User: A threonine on a helix lies at the heart of the site where this nanobody is modelled on its target, an Spx/MgsR family transcriptional regulator.

Target: MTVIYGIANCDTVKKARAWLAANGLAYEFVDFKKQPPSVGLIESWLTQIPLDALLNKRGTTWRKLTPQQQAEAADPQGAVKLMAEQPSIIKRPVLDKDGGFHVGFSEESYRTLFGR

Starting nanobody: QVQLVESGGGLVQAGGSLRLSCAASGFTFVFSISAWFRRAPGKEREFVAYIKDFDGSTEYTDSVKGRFTISRDHAKNTVSLQMNSLRPEDTAVYYCAKIVPRGGREYYYWGQGTRVTVSA

Backbone model:
Amino acid sequence: MTVIYGIANCDTVKKARAWLAANGLAYEFVDFKKQPPSVGLIESWLTQIPLDALLNKRGTTWRKLTPQQQAEAADPQGAVKLMAEQPSIIKRPVLDKDGGFHVGFSEESYRTLFGR
Amino acid sequence: QVQLVESGGGLVQAGGSLRLSCAASGFTFVFSISAWFRRAPGKEREFVAYIKDFDGSTEYTDSVKGRFTISRDHAKNTVSLQMNSLRPEDTAVYYCAKIVPRGGREYYYWGQGTRVTVSA
């Protein structure tokens, strides 16, 4: 089972979905705006994706956080709470491929993951 | 891609020691539990030991307490089982496992196993 998590209008998410479709690979898309990720789901991602790889620190939402909120995100439990409250600070897409979790998209990385 | 690969099994005389190792590639050692299970000939897989990856707390099945020690090395992505004072009844295939949360349930990743034989 392949699941892509993210925001539908994000360019990187669009590219990932287009690549999967062009390669005839079935997938489910989960939109953060309609189905915000639970604490438990984010914790599961962090078992395989390093925290600094999962946090989107380059976006407007991150920059609007207080210094205290940003400091709390250095701890995995604080970061999970913030990501559940503010899904826009999660890098996208997040890929679940048969229980293997990955973040981001490039054609090279997806070719490796899907054996293309 | 995640993978668990055990090593360190072999043949040892009763009273001897072995150290099992598990290479746990693709895991961050956050929010997870590392564990060893074993399957003796003709028996079901049974719990041996776990270590909570974040805080290092451990639990052991009663038959191995004081003889076995589980540890992990986050920097090397390894989980180890030091087995001392081995007995013939410790003969089994030993499996490394990662136990992770997934939607309020526990999900298990398994290695292929390493055989330990303890001769009388």

How do they meet?

Model: The binder's CDR1 and CDR3 both reach that residue, target Thr47. CDR1 extends toward target Pro76, and CDR3 toward target Asp96 and Gly99. Nothing here is measured: the structures are computed, and every binding outcome is inferred from them. Numbering runs sequentially along each chain, without an antibody scheme.

User: What does Phe27Asn + Val30Trp + Phe31Leu do to the binder?

Model: In CDR1, Phe27 grazes target Thr47 and Gln48, Val30 rests on target Pro76, and Phe31 nestles among target Glu43, Leu46, Pro76, Gln77 and Val80. The design ranks far lower than the start, with no reliable pose. Lost aromatic packing may contribute, but no change is isolated.

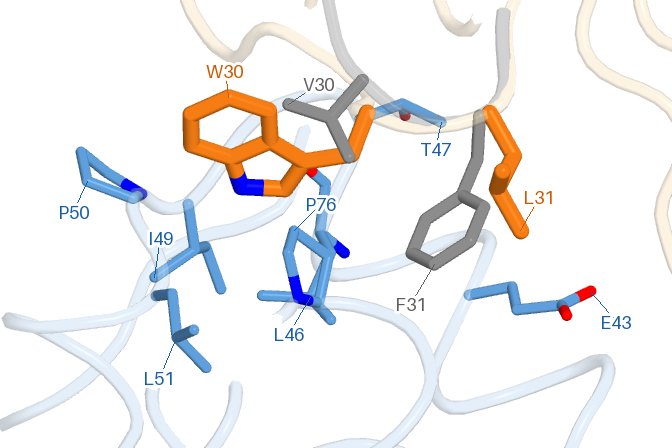
Phe31Leu and Val30Trp overlaid on the earlier pose near target Leu46 and Pro76, with old side chains gray, new ones orange and target residues blue. Here and below, any dashes link polar atoms that lie close in one sampled model; only those that persist from model to model count as bonds in the text.

User: And Thr28Gly + Ser32Leu + Pro101Leu?

Model: CDR1's Thr28 hydrogen-bonds to the target backbone at Leu46 and Thr47, Ser32 brushes target Thr47, and CDR3's Pro101 leans on target Glu43. The modelled interaction gets much weaker. No convincing pose emerges, possibly because Thr28's side-chain bonds are gone.

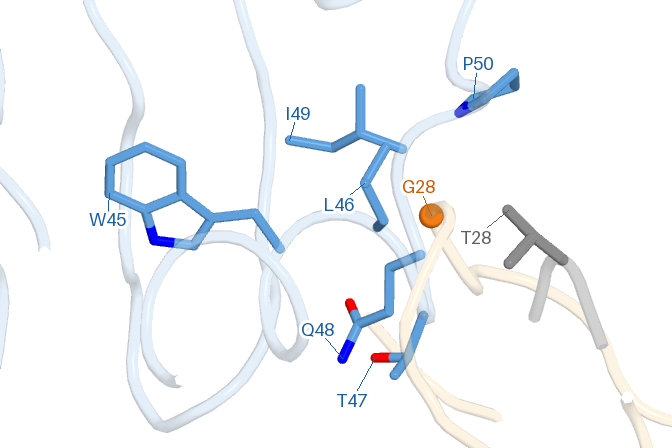
Thr28Gly overlaid on the earlier pose beside target Leu46 and Thr47.

User: What about Gly26Arg + Val100Thr + Arg102Asn?

Model: CDR1's Gly26 skims target Thr47 and Gln48; in CDR3, Val100 lies against target Thr47 and Arg102 forms a salt bridge with target Asp96. This design is predicted to bind more tightly and becomes the baseline. Arg26 hydrogen-bonds to target Phe101's backbone, while Thr100 and Asn102 make only faint contact. Binder Ser32, Pro101 and Arg105 also gain packing. Arginine's reach plausibly helps, though the changes share the credit.

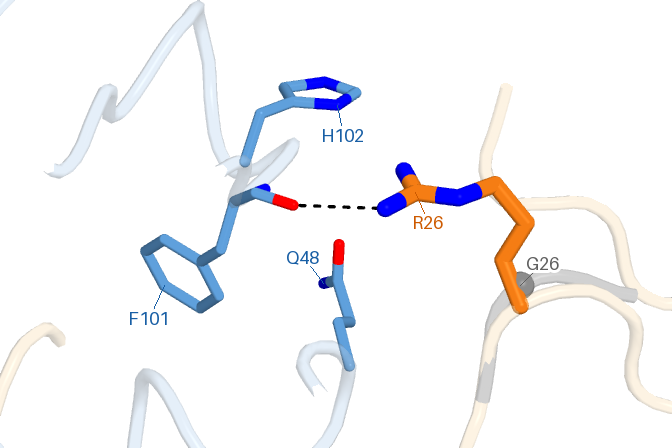
Gly26Arg with target Gln48, Phe101 and His102.

User: How does Phe54Met fare?

Model: Phe54, in CDR2, sits against target Gln77. The change comes out ahead in the prediction and joins the baseline. Met54 meets target Pro76 instead, perhaps because a flexible, nonpolar chain fits that ring better.

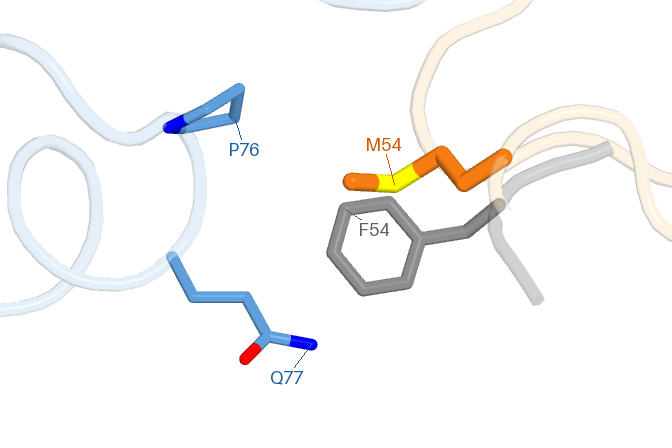
Phe54Met beside target Pro76 and Gln77.

User: What follows from Phe29Gly + Met54Phe + Pro101Leu?

Model: CDR1's Phe29 grazes target Thr47, while Met54 and Pro101 rest on target Pro76 and Glu43, respectively. The design ranks far below the baseline and lacks a dependable pose. It undoes the favorable methionine and may also loosen both CDR1 and CDR3.

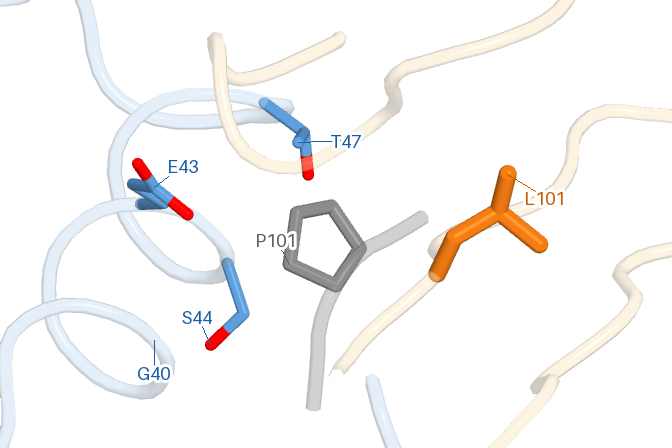
Pro101Leu overlaid on the earlier pose near target Glu43 and Ser44.

User: And Asn102Arg?

Model: Asn102 lightly touches target Gly40 and Ser44. The design ranks about the same, so the baseline keeps asparagine. Arg102 restores the salt bridge to target Asp96, and Arg26 picks up the bond to target Phe101's backbone, which the baseline now lacks. The cost of pulling charges out of water may offset these gains.

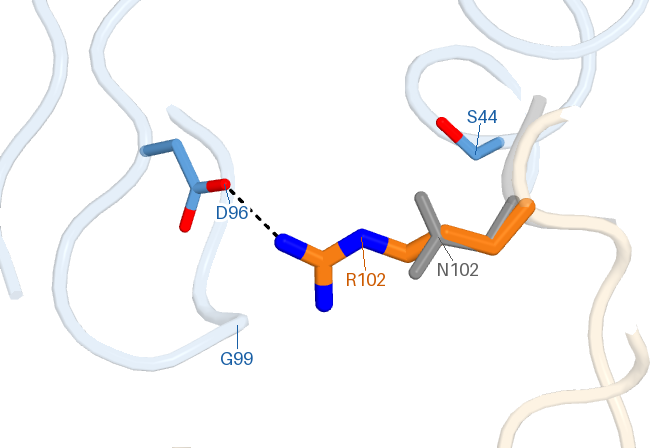
Asn102Arg with target Ser44, Asp96 and Gly99.

User: What does Thr28Ser do?

Model: Besides hydrogen-bonding, Thr28 fits against target Thr47, Gln48, Ile49 and Pro50. With serine, the nanobody is predicted to bind much more weakly. Ser28 keeps the hydrogen bonds but loses the packing, suggesting that threonine's methyl group matters.

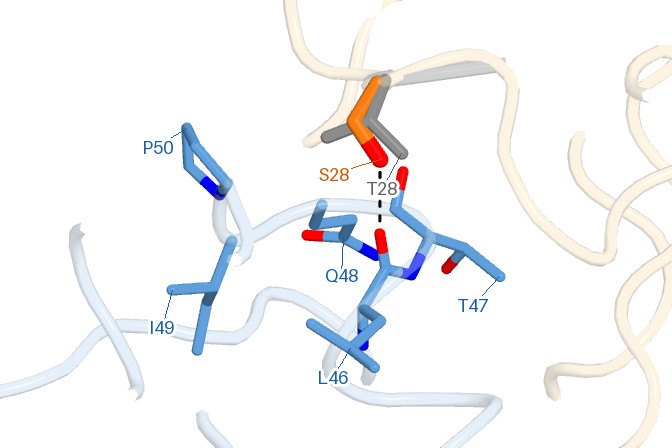
Thr28Ser against target Leu46 through Pro50.

User: How about Gly103Arg + Gly104Ile + Tyr109Phe?

Model: These CDR3 glycines skim the target around Gly40, and Tyr109 hydrogen-bonds to target Gln48 and the backbone of Gly99. The modelled interaction gets weaker. Phe109 still rests on Gly99 but loses the bonds, while Arg103 and Ile104 find no lasting contact. Either the missing hydroxyl or a stiffer loop could be responsible.

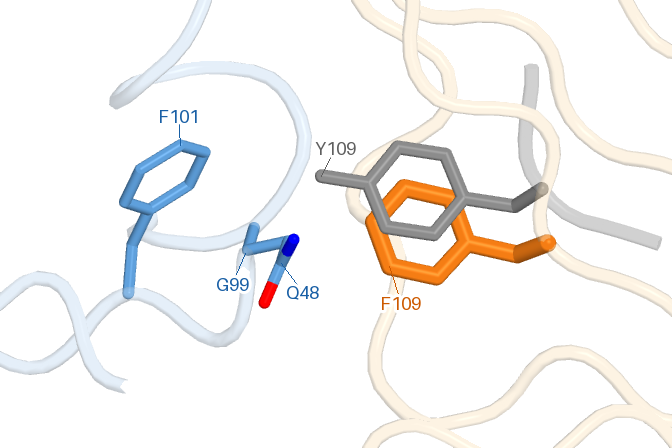
Tyr109Phe with target Gln48, Gly99 and Phe101.

User: And Thr28Gly alone?

Model: Thr28 bonds and nestles along target Leu46 through Pro50. Glycine comes out behind in the prediction. Only the backbone-to-backbone bond with target Thr47 survives, again pointing to threonine's side chain. The contacts don't explain why glycine costs less than serine.

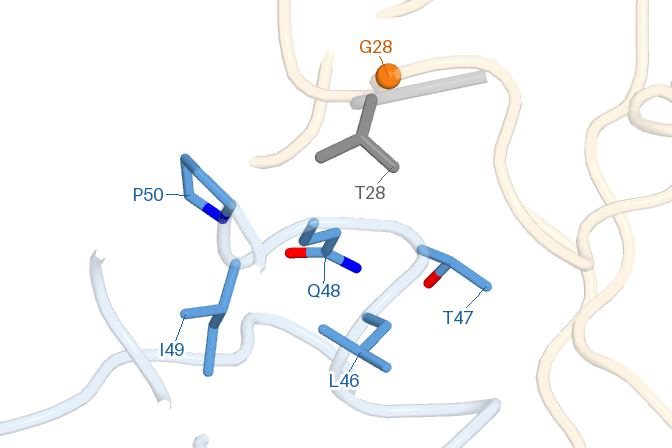
Thr28Gly against target Leu46 through Pro50.

User: What happens with Arg26Lys?

Model: In the baseline, Arg26 hydrogen-bonds to target Gln48 and His102. Lysine ranks far lower. It holds no steady contact, and the pose shifts. Positive charge alone seems insufficient without arginine's longer reach and branched hydrogen-bonding tip.

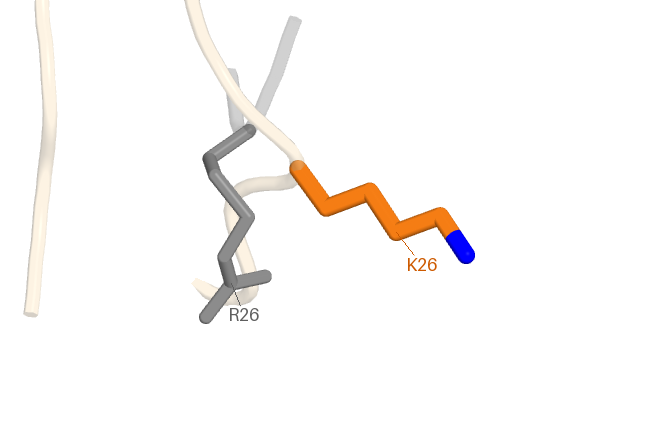
Arg26Lys, with the old binder overlaid on the new pose and no target residue near enough to draw.

User: And Phe27Thr?

Model: Phe27 now lies against target Thr47 and Gln48. The modelled interaction gets far weaker. Thr27 gains a hydrogen bond to Thr47's backbone, but the ring's packing disappears, as does binder Tyr109's against target Gly99. The new bond apparently cannot replace a broad aromatic surface.

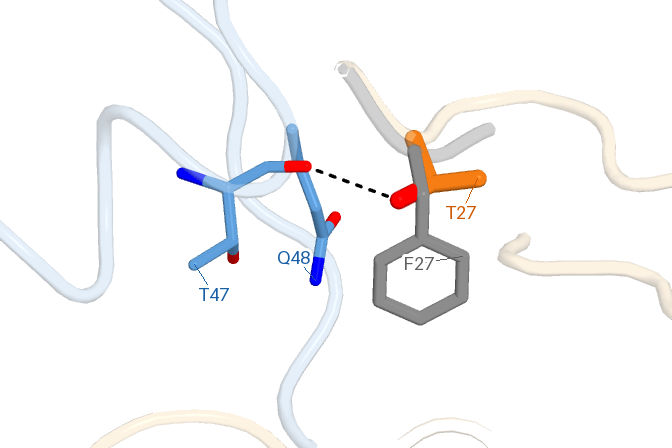
Phe27Thr beside target Thr47 and Gln48.

User: What about Arg26Phe + Phe29Arg + Phe31Leu?

Model: Arg26 bonds to target Gln48 and His102, Phe29 brushes target Thr47, and Phe31 covers the patch around target Leu46 and Val80. This design falls far behind in the prediction, without a trustworthy pose. Losing arginine's bonds or Phe31's ring could each contribute.

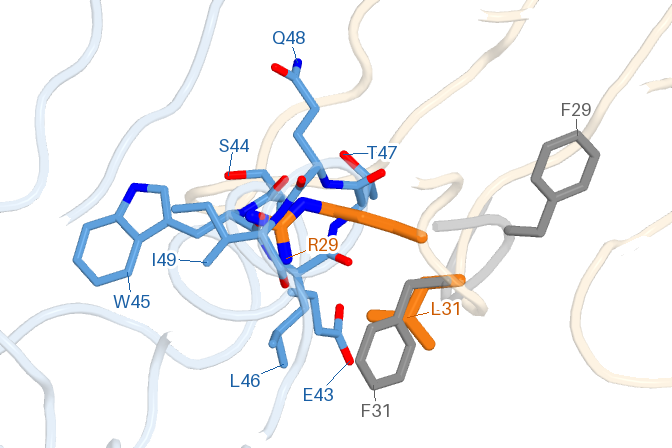
Phe31Leu and Phe29Arg overlaid on the earlier pose along target Glu43 through Ile49.

User: How does Phe27Leu + Val30Arg + Gly103Ile fare?

Model: Phe27 contacts target Thr47 and Gln48, Val30 meets target Pro76, and Gly103 grazes target Ser38, Gly40 and Leu41. The design is predicted to bind far more weakly. Its placement is uncertain; a charged arginine may suit the proline poorly, but the effects cannot be separated.

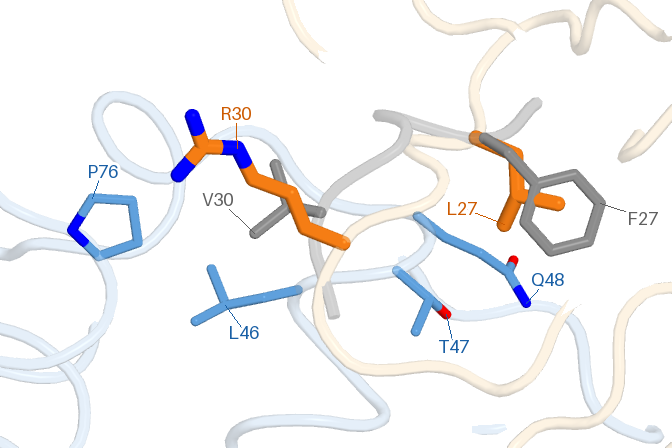
Phe27Leu and Val30Arg with target Thr47, Gln48 and Pro76.

User: And Met54Val?

Model: Met54 rests on target Pro76. Valine ranks much lower. It makes no persistent contact, probably being too short to span a gap that methionine and phenylalanine both cross.

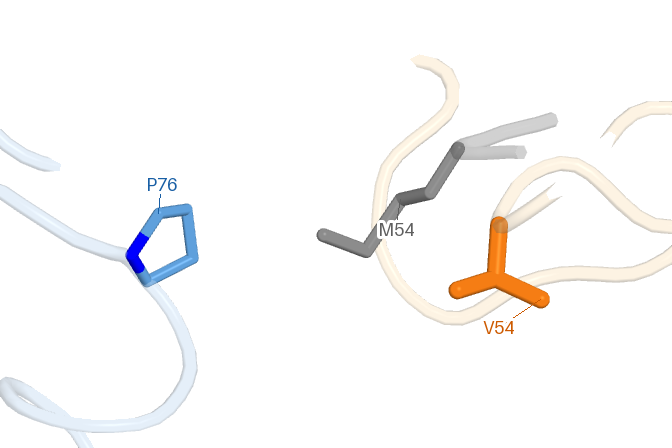
Met54Val near target Pro76.

User: What does Phe31His do?

Model: Phe31 sits between target Glu43 and Leu46 on one helix and Pro76, Gln77 and Val80 on another. The modelled interaction gets much weaker, and no reliable pose remains. Histidine, though aromatic, is likely too small and polar for this partly hydrophobic patch.

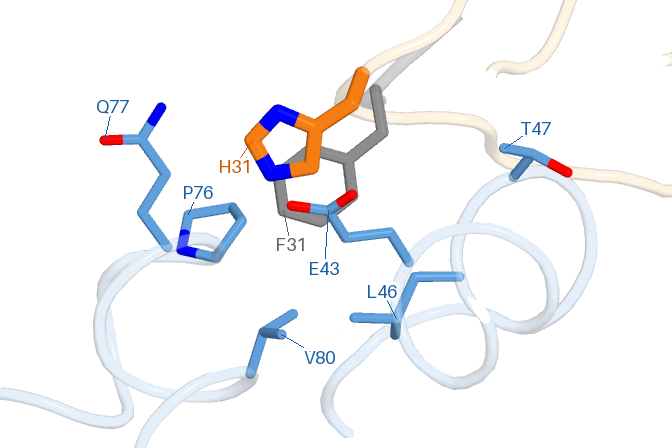
Phe31His overlaid on the earlier pose among target Leu46, Pro76 and Val80.

User: What about Arg26Thr + Thr28Leu + Asn102Met?

Model: Arg26 bonds to target Gln48 and His102, Thr28 bonds to target Leu46 and Thr47, and Asn102 skims target Gly40 and Ser44. The design comes out far behind in the prediction and cannot be placed with confidence. Lost CDR1 hydrogen bonds are a plausible cause.

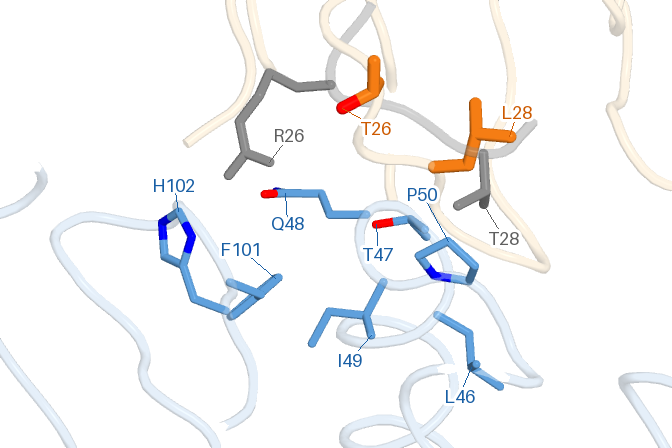
Thr28Leu and Arg26Thr overlaid on the earlier pose near target Thr47, Gln48 and His102.

User: Which design is best overall?

Model: The one carrying Gly26Arg + Phe54Met + Val100Thr + Arg102Asn. It ranks far higher than the start, with moderate confidence in its predicted interface.

Its sequence: QVQLVESGGGLVQAGGSLRLSCAASRFTFVFSISAWFRRAPGKEREFVAYIKDMDGSTEYTDSVKGRFTISRDHAKNTVSLQMNSLRPEDTAVYYCAKITPNGGREYYYWGQGTRVTVSA

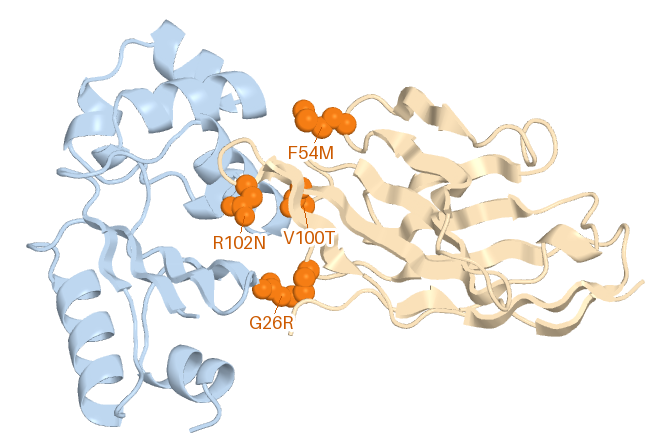
The final complex, with the target pale blue, the binder pale orange and side chains that differ from the start as orange spheres.

User: What does this target want from a binder?

Model: The predictions favor a CDR1 fitted closely around target Thr47 and Gln48. On the binder, that means arginine at 26 for long-reaching hydrogen bonds, phenylalanine at 27 for packing, threonine at 28 to both bond and pack, and a nonpolar ring at 31 between the helices. Binder Val30 and Met54 cover target Pro76, while Thr100, Pro101 and Tyr109 supply CDR3's contacts, although of these only Met54 is examined alone.

They disfavor shortening side chains at 26, 28 or 54, putting polar residues at 27 or 31, and assuming that similar residues are interchangeable. A salt bridge to target Asp96 brings no clear predicted gain.